The starting design is a nanobody (VHH) against the small ubiquitin-related modifier of a sea star (Asteroidea).

Target sequence: MSDQVGQENKPGTNEGENAKGATSTGTDSIKIKVRDEMGTEVLFKVKMSTQMRKIKEKYCEKASKNVSNIRFLFDGETISDDTTPKELQMEAEDIIEVVSSQTGGRHTPRY

Starting design: EVQLVESGGGVVQPGGSLRLSCVASRIISATTSKAWYRQTPGNQRDWLATINRYGKTSYADSVKGRFTVSRDNAKNTVYLQMNSLRPEDTALYYCRDLASGYWGQGTLVTVSS

Predicted complex (target, then binder):
Amino acid sequence: MSDQVGQENKPGTNEGENAKGATSTGTDSIKIKVRDEMGTEVLFKVKMSTQMRKIKEKYCEKASKNVSNIRFLFDGETISDDTTPKELQMEAEDIIEVVSSQTGGRHTPRY
Amino acid sequence: EVQLVESGGGVVQPGGSLRLSCVASRIISATTSKAWYRQTPGNQRDWLATINRYGKTSYADSVKGRFTVSRDNAKNTVYLQMNSLRPEDTALYYCRDLASGYWGQGTLVTVSS
Repeated sequence: MSDQVGQENKPGTNEGENAKGATSTGTDSIKIKVRDEMGTEVLFKVKMSTQMRKIKEKYCEKASKNVSNIRFLFDGETISDDTTPKELQMEAEDIIEVVSSQTGGRHTPRY
Repeated sequence: EVQLVESGGGVVQPGGSLRLSCVASRIISATTSKAWYRQTPGNQRDWLATINRYGKTSYADSVKGRFTVSRDNAKNTVYLQMNSLRPEDTALYYCRDLASGYWGQGTLVTVSS
């Protein structure tokens, strides 16, 4: 299932949202941060339906890193390539942590 | 072999309630984020709710206030309490482990008079 541009000619955008103005679905995008172990952050504007595979690829391209050498964590959990910000209920300014495969694994989960 | 098993589906009248269960096999971590989805024929699966490792819950607007997700980590089980059911809630309901990406096989809920 892909939500490519051709799936909807012009997404309707707002549809009875009632949160604090944060967009939740459809054509909605949020800005999230990807932070490495040194604290360097890269900002991404992503659709709520974007698969994490794409975010990981864009980050690695921008940061000149090899995706096989790092892991991406949200709330201390490894992120599957085919999950989305919508499924993880990510909000604007949420942080994905990038750790090297050998140092930042799941050995020290957050509370 | 199936790694997640949903149960508790059935036929219920509008306004009724059902409680779904999802039991994960031992190869699925008891503490990772779990989510519920539903699917009608010919459509993609719609996300409904997530419960993370700390017990924080989030809901799609379509079910907020009517559905409640909870978990019992000792039993490696997550639940979906569905209240005030409507005919449009008729669907096949799935649970998913968000860390591994595994899906269950689904349990059918039918809401009709």

All structures and outcomes here are computer predictions, not laboratory measurements. Residues are numbered sequentially along each chain, not by an antibody scheme.

The binder sits on an acidic patch of loops and a short helix. In CDR1, S33 hydrogen-bonds to target E77 through both backbone and side chain. In CDR2, R53 forms a salt bridge with E77, T50 hydrogen-bonds to the backbone of target E87, and S58 rests against target Q89. In CDR3, R96 forms a salt bridge with E87, and L98 lies against target L88. The framework contributes Y37, which hydrogen-bonds to E87, and W47, which covers target K86, E87 and Q89.

## G101N

What does adding a side chain in CDR3 with G101N do? The mutant scores above the starting design and becomes the working design, the base for the next mutation. Glycine only grazes target S80, whereas asparagine packs against it, so a modest polar side chain probably fills useful space beside this polar loop.

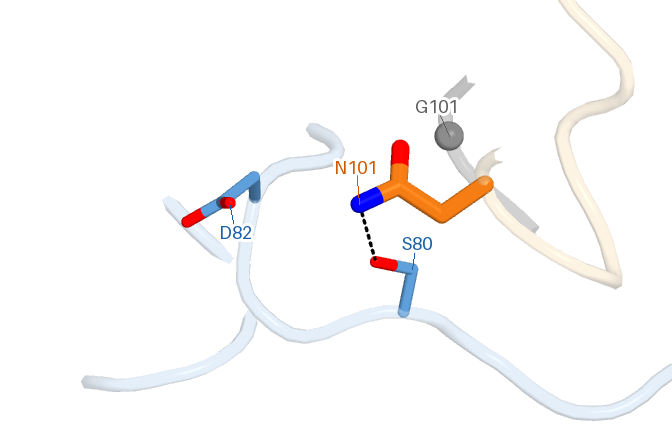
G101N beside target S80 and D82, with the old side chain in gray, the new one in orange and target residues in blue. The close-ups each come from a single predicted structure, whose polar contacts are dashed; a bond that most other predictions lack is treated as absent in the text.

## R96N

How does R96N, also in CDR3, fare? It scores far below the working design, so R96 stays. Arginine pairs with target E87, while the mutant cannot be placed reliably on the target. Asparagine is shorter and neutral, and the loss of that salt bridge is the likely cause.

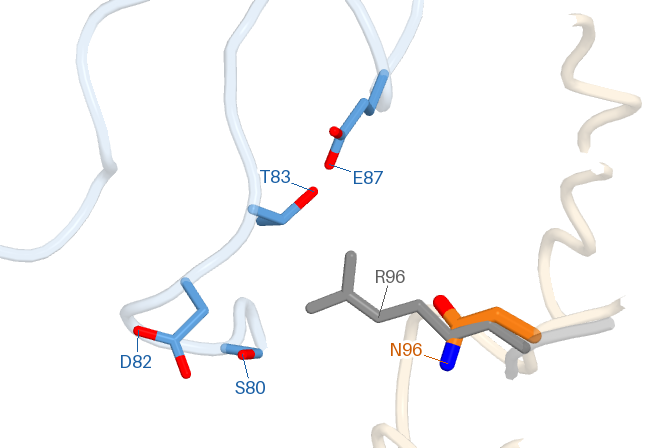
R96N with target S80, D82, T83 and E87.

## T50D

What happens when T50D puts an acid in CDR2? The design scores far below its parent, and threonine is kept. T50 hydrogen-bonds to the backbone of target E87, and both touches target Q89 and bonds to it through its own backbone. The mutant has no dependable pose, perhaps because a carboxylate is unwelcome beside backbone oxygens and a glutamate.

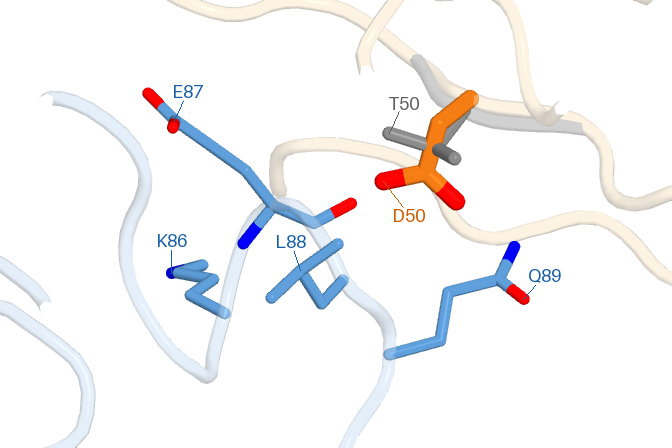
T50D laid onto the earlier design's pose, near target K86, E87, L88 and Q89.

## S33W

What comes of a large aromatic in CDR1, S33W? This mutant scores below the working design and is dropped. Tryptophan spreads over target F74, D75, E77, L88 and Q89 but gives up both of serine's hydrogen bonds to E77. Binder T50 also stops packing against Q89, and binder Y54 against D75. The broader contact apparently does not repay these losses.

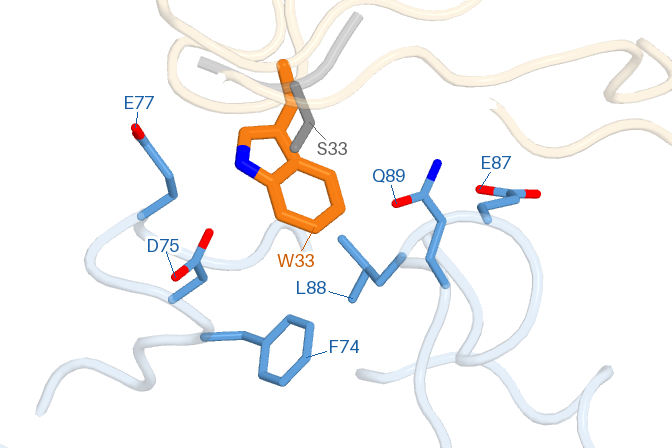
S33W among target F74, D75, E77, E87, L88 and Q89.

## T31D and S33T

How do T31D and S33T do together in CDR1? The pair scores above the working design, and both join G101N. Position 31 only brushes target E77 before and after, and T33 keeps both hydrogen bonds that serine makes to it. These contacts do not explain the gain, and neither mutation can be credited alone.

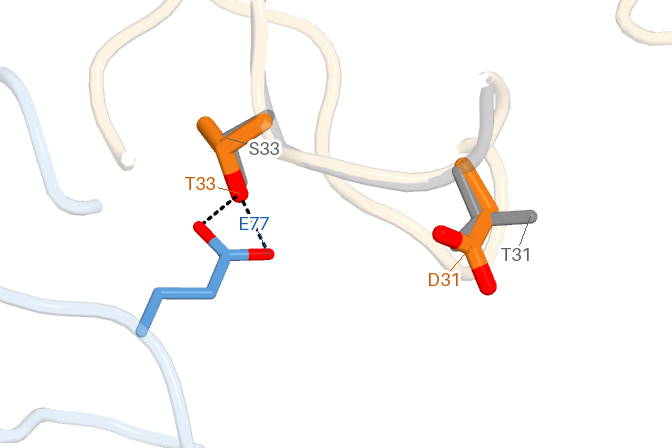
T31D and S33T near target E77, with the old binder laid onto the new pose.

## T57H

What does T57H do at the edge of the CDR2 contact? It scores below the working design, which keeps T57. Threonine lightly touches target Q89, while histidine finds no lasting partner. Elsewhere, binder R96 and N101 gain hydrogen bonds to target D82, and binder A99 gains one to target S80, so the contacts give no clear reason for the drop.

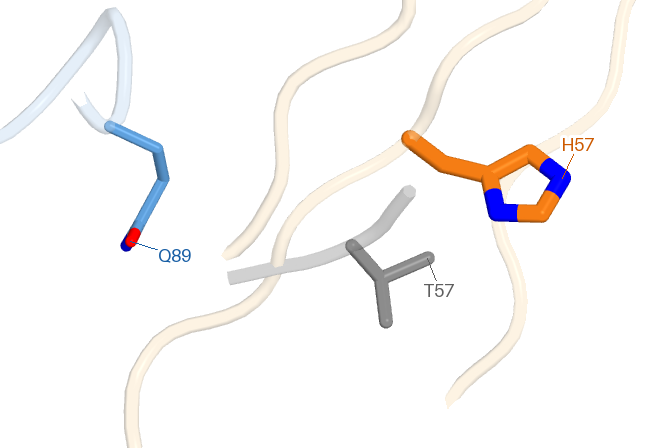
T57H next to target Q89.

## S58A

What follows when S58A removes a hydroxyl from CDR2? The mutant scores far below the working design and is set aside. Serine now both hydrogen-bonds to target Q89 and packs against it, and alanine keeps only the packing. A nonpolar group held against this amide, with no bond to compensate, may be a poor fit.

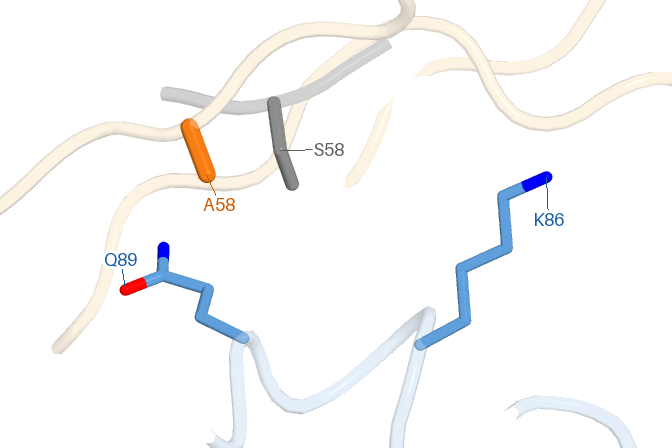
S58A with target K86 and Q89.

## S58I

How does a branched hydrophobic side chain, S58I, compare with serine? It scores far below, and S58 remains. Isoleucine still lies against target Q89 but cannot hydrogen-bond to it, and a contact gained between binder L98 and target L88 does not make up the difference. As with alanine, nonpolar contact seems ill suited to this spot.

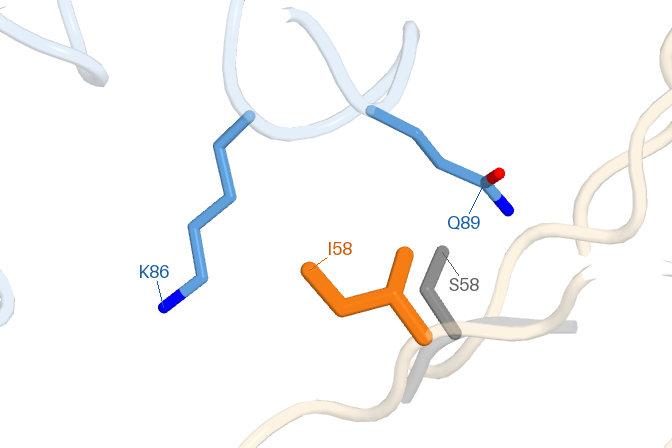
S58I beside target K86 and Q89.

## S58D

What about a charged side chain here, S58D? This mutant scores far below the working design and is not kept. Serine's bond and packing with target Q89 give way to an uncertain pose. Aspartate cannot donate a hydrogen bond as serine can, and it adds bulk and negative charge near an acidic surface, any of which might matter.

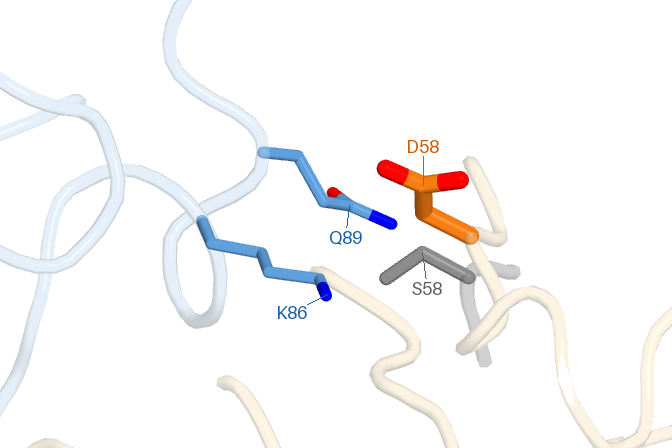
S58D near target K86 and Q89.

## T50N

How does a neutral amide fare in T50N? The result scores far below the working design, so T50 stays. Threonine engages the backbone of target E87 as well as target Q89, but the mutant has no trustworthy placement. Since aspartate and asparagine both do badly, charge alone is an unlikely explanation, and threonine's compact shape and hydroxyl probably matter.

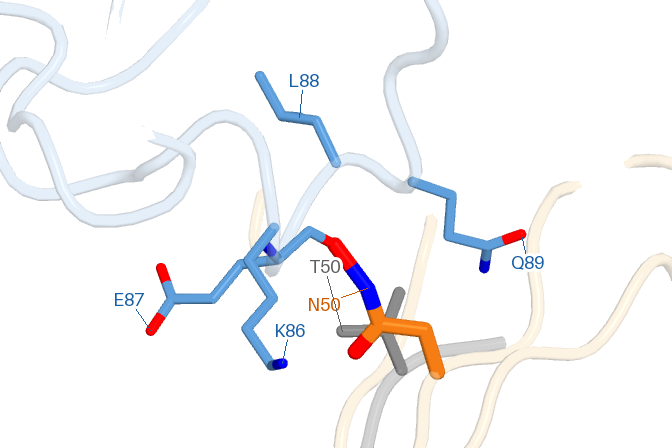
T50N with target K86, E87, L88 and Q89.

## T33A and R53E

What is the effect of combining T33A in CDR1 with R53E in CDR2? Together they score far below the working design, and neither is kept. T33 hydrogen-bonds to target E77 and R53 forms a salt bridge with it, whereas the mutant's pose is unresolved. Losing the hydroxyl and setting an acid opposite E77 could each hurt, but their shares cannot be separated.

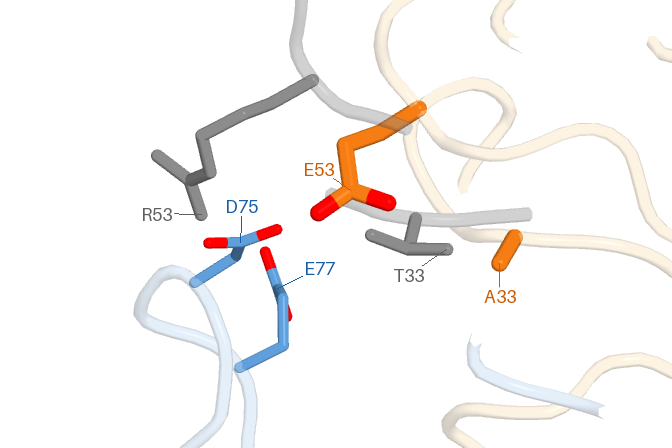
T33A and R53E near target D75 and E77.

## R96H

What does histidine do in place of arginine, R96H? It scores far below the working design, which retains R96. Here arginine forms its salt bridge with target D82 rather than E87, and the mutant cannot be positioned with confidence. Histidine is shorter and mostly uncharged, so this and R96N suggest a need for a long, positive side chain.

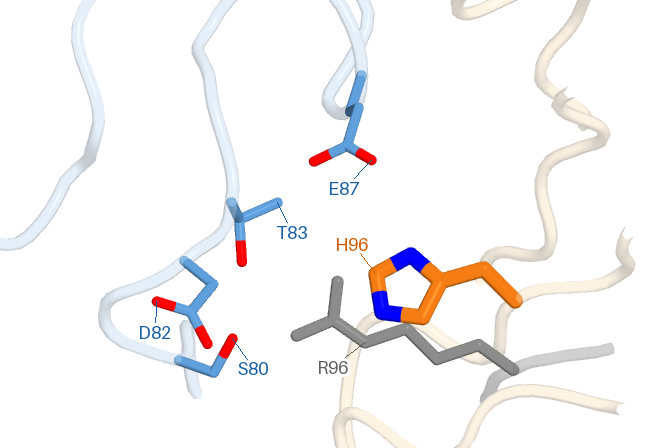
R96H beside target S80, D82, T83 and E87.

## S58L

Where does S58L land? It scores far below the working design and is discarded. Serine bonds to and rests on target Q89, but no reliable complex emerges with leucine. Like isoleucine, it probably brings nonpolar bulk to a site that has little use for it.

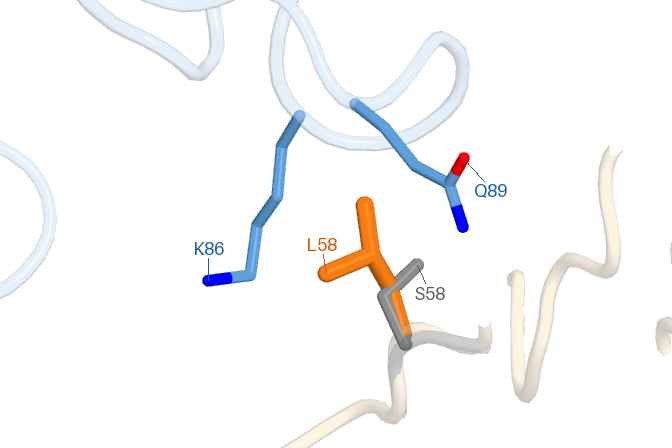
S58L laid onto the earlier design's pose, near target K86 and Q89.

## S58G

What happens when S58G removes the side chain altogether? The mutant scores above the working design and takes its place. Glycine gives up serine's hydrogen bond and hardly touches target Q89, and hydrogen bonds to Q89 from binder N52 and the backbones of binder T50 and K56 also disappear.

These losses do not explain the gain, but they show that serine's bond is dispensable. One reading that fits every variant is that the site is cramped: serine offsets its size with a hydrogen bond, while glycine needs no room and lets the backbone adjust.

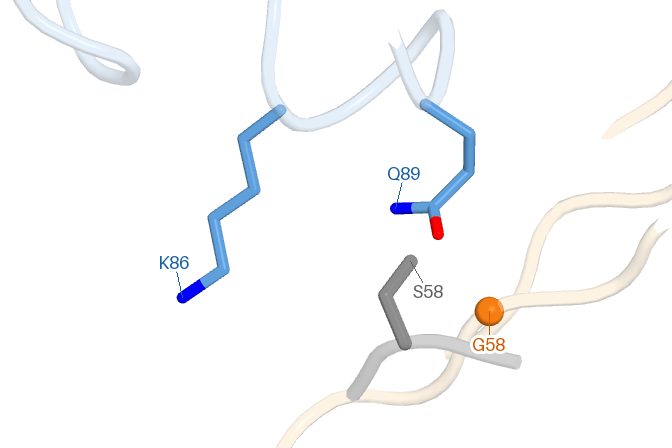
S58G with target K86 and Q89.

## K56V and N101D

How do K56V in CDR2 and N101D in CDR3 fare together? They score below the working design, and both are dropped. Lysine forms a salt bridge with target E91 and hydrogen-bonds to the backbone of target Q89, while valine makes no consistent contact. D101 still lies against target S80 but brings its negative charge close to target D82. Binder R53 also loses a hydrogen bond to the backbone of target D75. Both mutations make the binder more negative against an acidic patch, and either could be responsible.

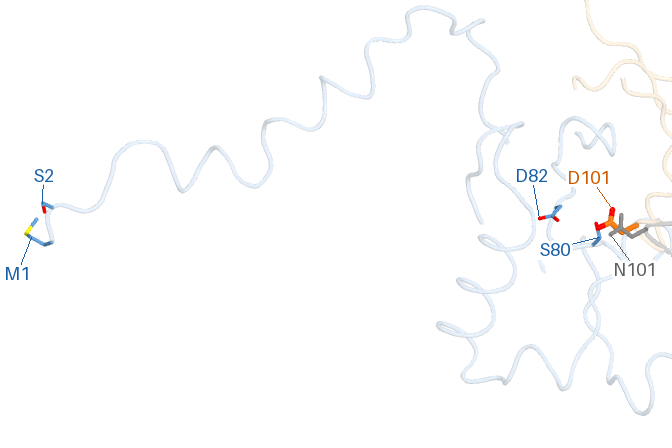
N101D with target M1, S2, S80 and D82.

## T32S and T33M

What do T32S and T33M do to CDR1? The double mutant scores far below the working design and is not adopted. T32 packs against target E77, which serine only skims. Methionine touches target E77 and L88 but loses both of T33's hydrogen bonds to E77, and binder N101 no longer packs against target S80. The lost bonds are a plausible cause, as with S33W, though T32S may contribute.

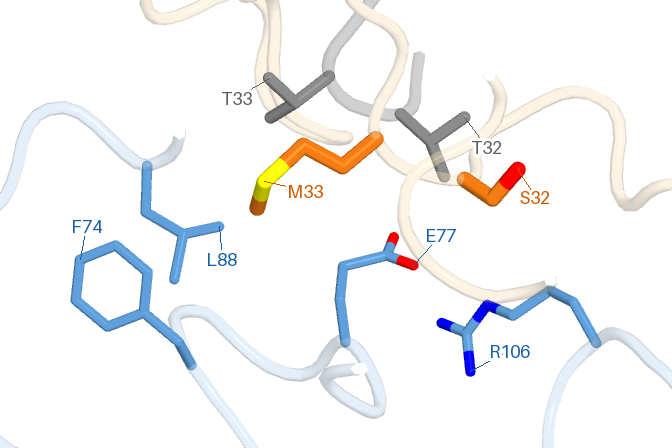
T32S and T33M among target F74, E77, L88 and R106.

## The final design and what the target wants

The best design carries T31D, S33T, S58G and G101N. It scores far above the starting design, and its interface is predicted with moderate confidence.

Final sequence: EVQLVESGGGVVQPGGSLRLSCVASRIISADTTKAWYRQTPGNQRDWLATINRYGKTGYADSVKGRFTVSRDNAKNTVYLQMNSLRPEDTALYYCRDLASNYWGQGTLVTVSS

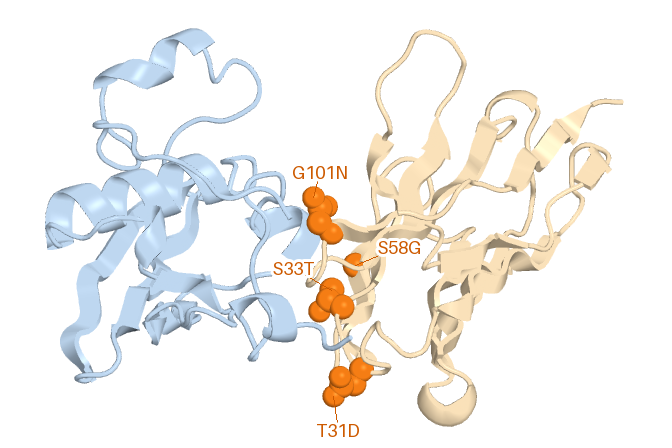
The whole final complex, with the target in pale blue, the binder in pale orange and the side chains that differ from the start as orange spheres.

The predictions favor a binder that surrounds target E77 and E87 with hydrogen-bond donors and positive charge. At E77, that means a small hydroxyl side chain at binder position 33 and arginine at 53, with binder T32 and A99 packed alongside. At E87, it means threonine at binder position 50 and arginine at 96. Binder Y37, W47 and L98 line the target's helix and Y54 meets target D75, though no mutation tests these four.

Around the rim, the favored binder has glycine at 58, threonine at 57, lysine at 56 reaching target E91, and a neutral asparagine at 101 against target S80. The predictions disfavor shortening R96, replacing T50 with aspartate or asparagine, bulky hydrophobic residues at 33, and nonpolar or acidic side chains at 58. Added acids call for caution wherever they face this acidic surface: the only one carried forward, binder D31, scarcely reaches the target.